Designing a helical minibinder against a Strongyloididae mitochondrial thioredoxin

The binder covered a patch of Strongyloididae mitochondrial thioredoxin made largely of loops, where a tryptophan, several aliphatic side chains and accessible backbone groups lay beside a set of acidic residues.

Target sequence: MNNLRRLFTLSSTLAKAYPINNIRNNNFKQIAACRYYSSEVIFTIESSEEFDEKVMNSPYPVLVDFYADWCSPCQQLGPRLEAKVSNLGGQVSLAKINVDEVGNLADEFEISAIPTILGMKNGEVISKFEGMVDDETLDRFIADIVEN

Starting binder, 93 residues: DEFVERLKRKLYDMLDYIESLYEYVEREAKKKGKDIRKLEKKYKRLYRIVLRLYEQVPFAKTPEERDYAEVQEEYPFRMLLRLRRESIEYLRQ

Predicted structure:
Amino acid sequence: MNNLRRLFTLSSTLAKAYPINNIRNNNFKQIAACRYYSSEVIFTIESSEEFDEKVMNSPYPVLVDFYADWCSPCQQLGPRLEAKVSNLGGQVSLAKINVDEVGNLADEFEISAIPTILGMKNGEVISKFEGMVDDETLDRFIADIVEN
Amino acid sequence: DEFVERLKRKLYDMLDYIESLYEYVEREAKKKGKDIRKLEKKYKRLYRIVLRLYEQVPFAKTPEERDYAEVQEEYPFRMLLRLRRESIEYLRQ
Repeated sequence: MNNLRRLFTLSSTLAKAYPINNIRNNNFKQIAACRYYSSEVIFTIESSEEFDEKVMNSPYPVLVDFYADWCSPCQQLGPRLEAKVSNLGGQVSLAKINVDEVGNLADEFEISAIPTILGMKNGEVISKFEGMVDDETLDRFIADIVEN
Repeated sequence: DEFVERLKRKLYDMLDYIESLYEYVEREAKKKGKDIRKLEKKYKRLYRIVLRLYEQVPFAKTPEERDYAEVQEEYPFRMLLRLRRESIEYLRQ
């Protein structure tokens, strides 16, 4: 329900719809990938407004990591997520949400345990897991979000 | 099993505290004619989280599962402290 309400507040003008014929398509793709790498791929969300701008309105898939500083499993999972996202060339972003700082977001997504990782695409939650997982499972989770 | 009994007791005490706190907040809000619907939703969500943990404790058998269970108790506890502060501040307005 909450995800659907956020979708209704998203502008339908998040336009990726028009075709962009590019003059040097071969080299442009590499240049665009480099500039995307210089953008913020891994970021910490400090407000609901920032979440809307960087996650709900994102043209790319976003992994959302709900964590806390006192949560030892969270501190083990976080660096693994950051490493995997960093190696994916900007195909997915990582948004980190400290539940002690932005508890309203955790409430909105009905987070029941930490760590909880959401896979989000086009402003919708498409997958979720709670707790620790091994690297193979984490790789599959990320691949599913990037490919679907 | 001493682990299970100890953790279930903490979670049961938390459930009882949540109920008592909500009854107090509801009563005071009614006296002041204040809308409590947003707070009620938060108390119900917190209660469900703690109840789920309470029900899951007996299934934590390995040391790793038990360590995880104890860490998960901290989350609703911090939610409770935040919700209590929010409730008191709302009642003062």

At the start, the binder's third helix supplied most of the interface, running across target W70 and the loop from I111 to I114, while its second helix added contacts through R45 and I49. Each variant was made from the incumbent, the best design up to that point, and compared with it. All structures and verdicts here came from computed predictions of the interface, not from binding measurements.

1. The edit D to E at position 16, in the first helix, left the prediction about level. Neither side chain made a steady contact with the target, so an extra methylene on the same negative charge had little to act on. The starting design remained the incumbent.

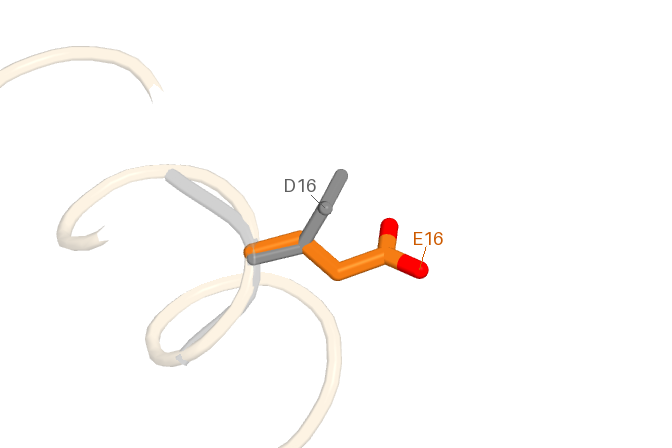
D to E at position 16, with the old binder laid onto the new pose, the old side chain gray and the new one orange; target residues, blue in close-ups, are too distant to appear. Throughout, dashed lines are the polar contacts of just the one model drawn; the text counts only contacts that most of the models share.

2. This variant combined I to S at position 49, V to F at position 71, R to H at position 78 and R to W at position 82, and it came out behind in the prediction. In the incumbent, I49 had rested on target S112 and V71 on target C71. Binder R78 had lain against target W70 while pairing with D100, and binder R82 had paired with target D107. The variant could not be placed reliably, so its contacts were unknown. Removing two arginines opposite acidic residues was a plausible cost, but no single edit could be blamed.

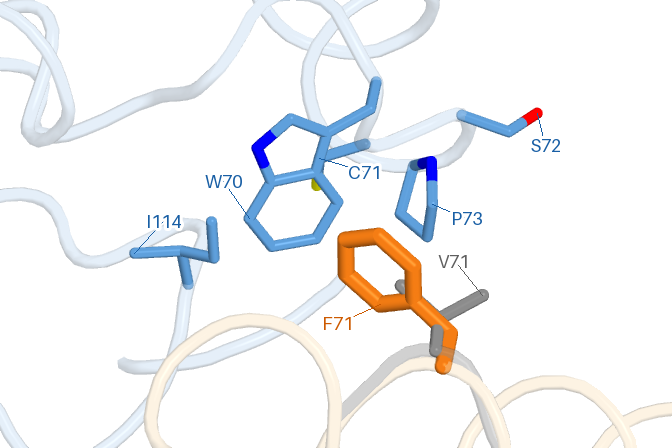
V to F at position 71, with the variant laid onto the earlier design's pose, beside target W70, C71, P73 and I114.

3. Changing R to F at position 45, in the second helix, was predicted to stabilize the complex. The arginine had formed a salt bridge with target D107, hydrogen-bonded to the backbone of A106 and I111, and touched E110. Phenylalanine gave up the polar bonds and lay across target E110, I111 and S112. A flat ring may have covered this loop without the cost of stripping water from a charged group. F45 was carried forward.

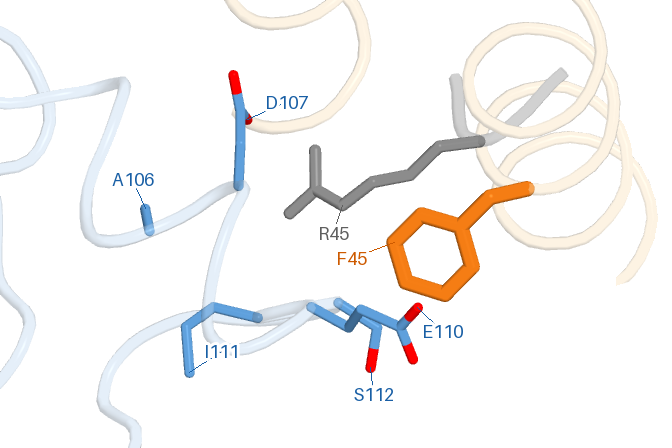
R to F at position 45, with target A106, D107, E110, I111 and S112.

4. The edit M to R at position 79, in the third helix, was favored by the calculation. Methionine had only grazed target I111, whereas arginine hydrogen-bonded to the backbone of target V99 and G103, rested against G103 and formed a salt bridge with D107. A long, positive hydrogen-bond donor apparently suited this cluster of carbonyl and carboxylate oxygens. Target D107 also gained binder K42 as a partner and lost binder R82. The incumbent now held F45 and R79.

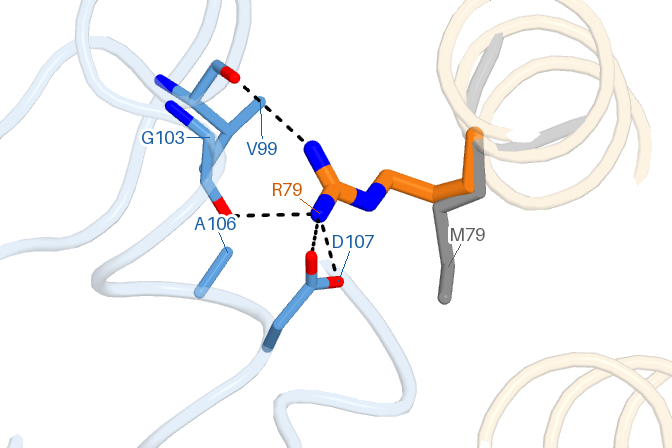
M to R at position 79, with the old binder laid onto the new pose, near target V99, G103, A106 and D107.

5. Together, D to I at position 16 and K to E at position 44 were predicted to destabilize the complex. Both positions faced the target's N-terminal segment, outside the main patch. In the incumbent's model, D16 had a salt bridge with target R5, which isoleucine could not keep. Binder K44 had brushed target F8, and E44 settled against target L10 instead. The lost ion pair or the charge reversal might have mattered, but their effects were not separated, and neither edit was kept.

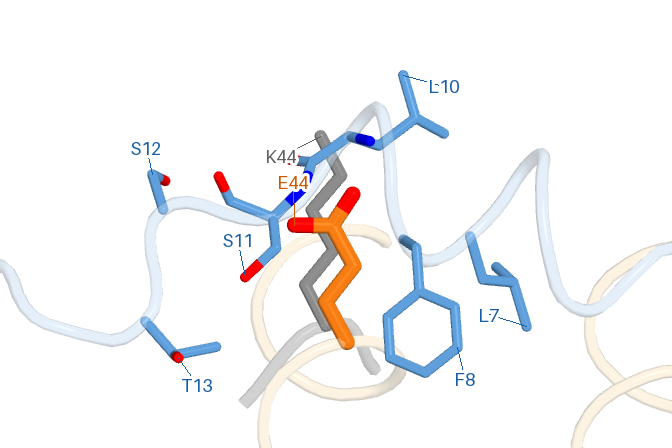
K to E at position 44, with target L7, F8 and L10 through T13.

6. With D to E at position 16, F to R at position 45, R to K at position 52 and D to F at position 67, the binder was predicted to bind far more weakly. The calculation found no trustworthy arrangement for the complex. Binder R52 and D67 had lacked steady target contacts, D16 had paired with target R5, and F45 had covered target E110 through S112. Undoing the favorable edit of variant 3 probably contributed, although the other edits could have deepened the drop.

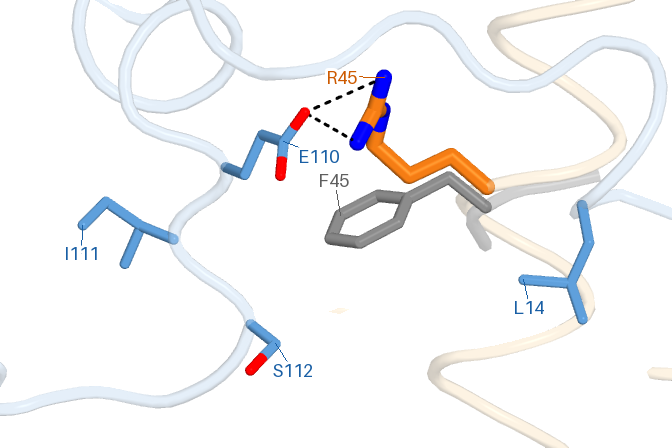
F to R at position 45, with target L14, E110, I111 and S112.

7. The edits L to A at position 15, K to A at position 42, I to T at position 49 and L to Y at position 51 were jointly disfavored by the calculation. The alanines gave up a glancing contact with target R5 and the salt bridge with target D107, respectively. Binder T49 still met target S112, and position 51 had no steady partner before or after. As the binder shifted, its R79 left target V99 and G103 for the backbone of I111, its V71 reached target I114, and its R82 regained target D107. This mixture of gains and losses singled out no cause, and the incumbent stood.

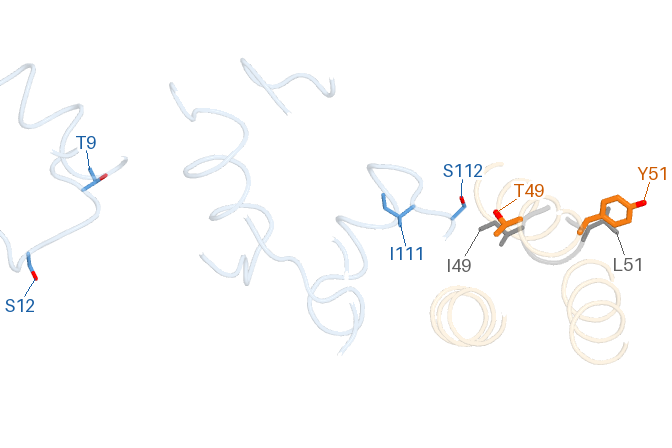
I to T at position 49 and L to Y at position 51, with target T9, S12, I111 and S112.

8. The edit D to E at position 16, now made alongside F45 and R79, produced no appreciable change in the prediction and was not retained. The binder moved, and glutamate did not preserve the salt bridge with target R5. That suggested the bridge was worth little, making it a weak explanation for variant 5.

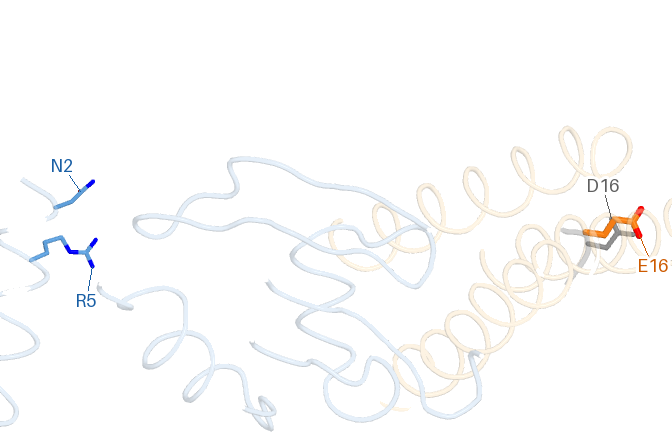
D to E at position 16, with target N2 and R5.

9. A variant carrying Y to E at position 12, L to Y at position 15, D to I at position 16 and Y to L at position 75 came out far behind in the prediction. The three first-helix positions lost their contacts with target R5, two of them faint already. Binder Y75 had spanned target V99 and I111 through I114, with a hydrogen bond to the I111 backbone, but leucine reached only S112 and A113. In the altered pose, binder R52 engaged target S112 and E130, and binder V71 met target W70, while binder K42 lost its salt bridge and R79 its backbone bonds. Losing the central aromatic ring seemed the likeliest cost, though that edit was never tested alone.

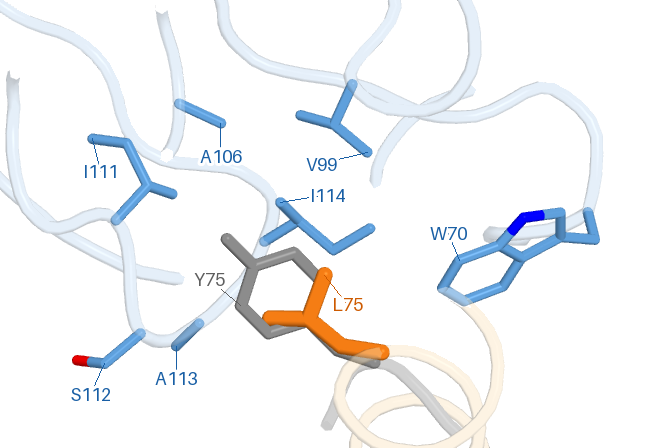
Y to L at position 75, with target W70, V99, A106 and I111 through I114.

10. The single edit R to N at position 78, in the third helix, was predicted to destabilize the complex. Arginine had lain against target W70, whereas asparagine made only marginal contact with W70 and D100, and the pose changed. The shorter side chain probably could not cover the indole ring, and it also lacked a charge to complement the nearby aspartate. R78 stayed.

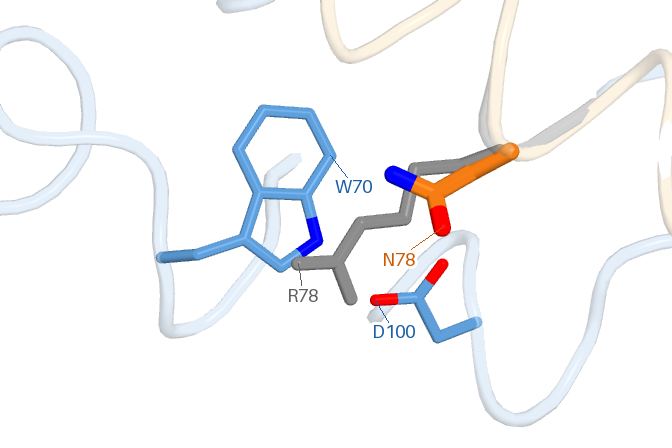
R to N at position 78, with target W70 and D100.

11. Changing Y to M at position 43 was essentially neutral in the calculation. Neither residue at this second-helix position engaged the target consistently, and the incumbent was unchanged.

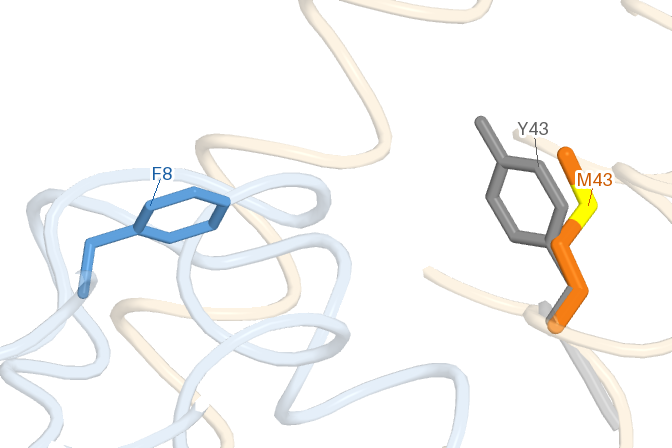
Y to M at position 43, with target F8.

12. The edit E to F at position 23, in the first helix, came out roughly even with the incumbent in the prediction. Trading a charge for an aromatic ring was a large chemical change, but neither side chain had a steady target partner. The edit was dropped.

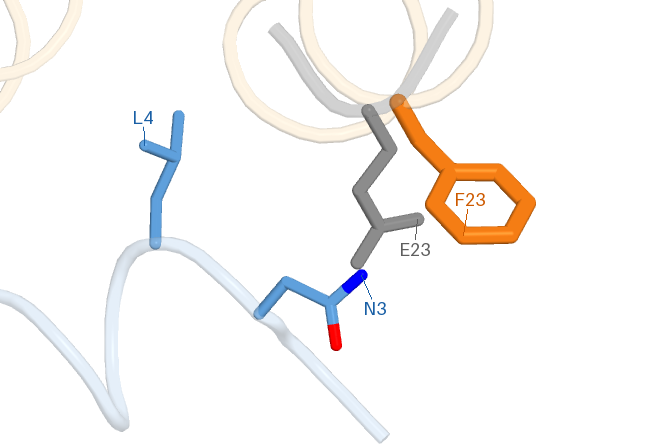
E to F at position 23, with target N3 and L4.

13. With L to Y at position 15 and P to H at position 76, the binder was predicted to bind far more tightly. Y15 made no steady contact where leucine had skimmed target R5. Proline had offered the target no lasting contact, but H76 pressed against target S112 and hydrogen-bonded to its backbone. Since proline lacks the amide hydrogen that a helix normally uses, its removal may also have steadied the third helix. Binder V71 gained target W70 and I114, binder R79 switched its backbone bonding from target V99 and G103 to I111, and binder K42 lost target D107. The contacts pointed toward H76, without proof from an isolated edit, and both edits entered the incumbent.

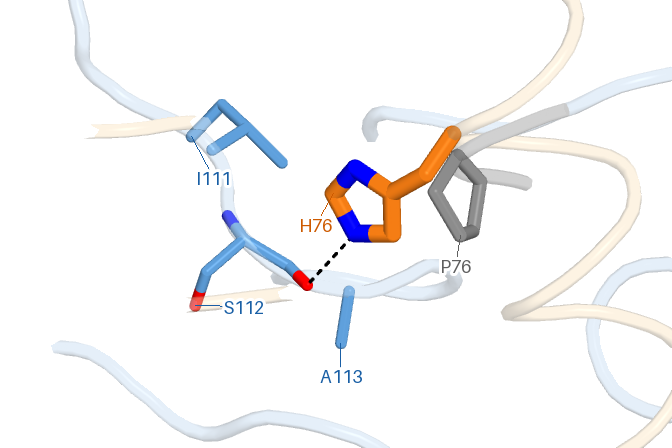
P to H at position 76, with target I111, S112 and A113.

14. The combination of K to L at position 42, Y to F at position 43, I to V at position 49 and Y to F at position 75 came out ahead in the prediction. The binder shifted, and L42 leaned on target D107, where the incumbent's lysine had no stable contact. Position 43 still lacked a steady partner, and V49 kept the contact with target S112. Binder F75 lost the hydroxyl's hydrogen bond but still covered target V99, I111, A113 and I114, suggesting that the ring mattered more than the hydroxyl. The gain could not be assigned to one edit, and all four were kept.

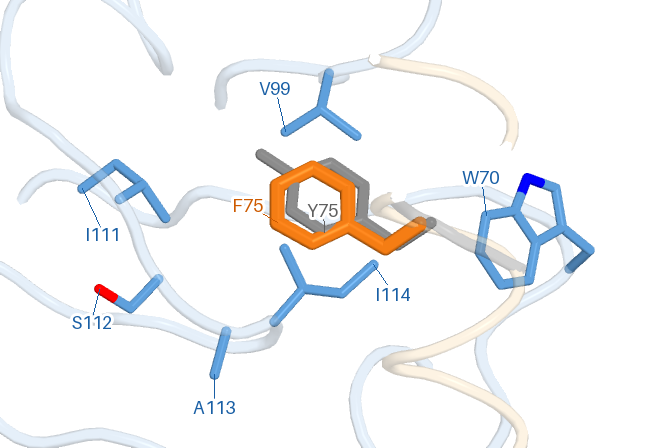
Y to F at position 75, with the old binder laid onto the new pose, among target W70, V99 and I111 through I114.

15. The edit E to Y at position 40, in the second helix, was neither favored nor disfavored by the calculation. Neither residue held a persistent target contact, so the tie fitted the structure, and E40 remained.

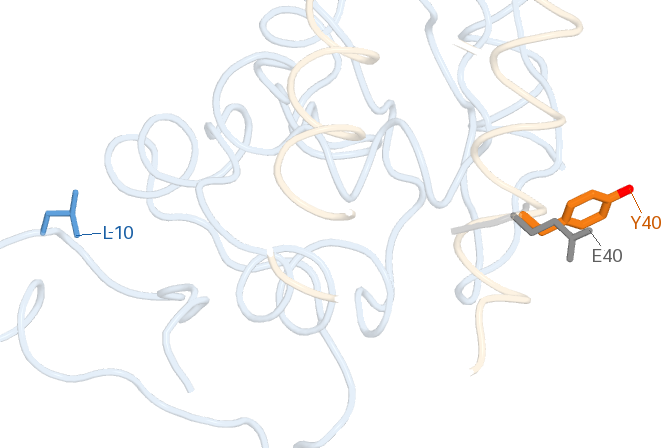
E to Y at position 40, with target L10.

The best design overall was variant 14, which came out far ahead of the start in the prediction and had a confidently modelled interface. It carried Y15, L42, F43, F45, V49, F75, H76 and R79 as its edits.

Final sequence: DEFVERLKRKLYDMYDYIESLYEYVEREAKKKGKDIRKLEKLFKFLYRVVLRLYEQVPFAKTPEERDYAEVQEEFHFRRLLRLRRESIEYLRQ

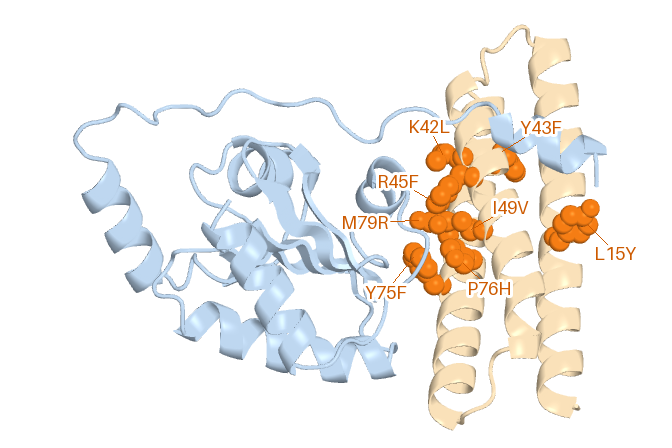
The whole final complex, with the target pale blue, the binder pale orange and side chains that differ from the start as orange spheres.

Against this target, the predictions favored a helix with a nonpolar center: an aromatic ring at binder position 75 over target V99, I111, A113 and I114, and valine at 71 against target W70, C71, P73 and I114. Beside these, the polar binder residues Q72 and H76 bonded to the backbone of target I114 and S112, respectively, while binder Y68 met target G131 and binder E74 met target W70. Positions 68, 72 and 74 were never varied, so their preferences remained untested.

Along the acidic edge, the favored design used arginines, with R78 covering target W70 and pairing with D100, and with R79 and R82 both pairing with target D107. From the second helix it presented nonpolar side chains, L42 on target D107, F45 on target E110 and V49 on target S112. Single edits argued against arginine at 45, asparagine at 78 and methionine at 79. Combined edits argued less directly against leucine at 75, proline at 76 and removing the arginines at 78 and 82 together. Lone edits outside the main patch, at binder positions 16, 23, 40 and 43, made little predicted difference.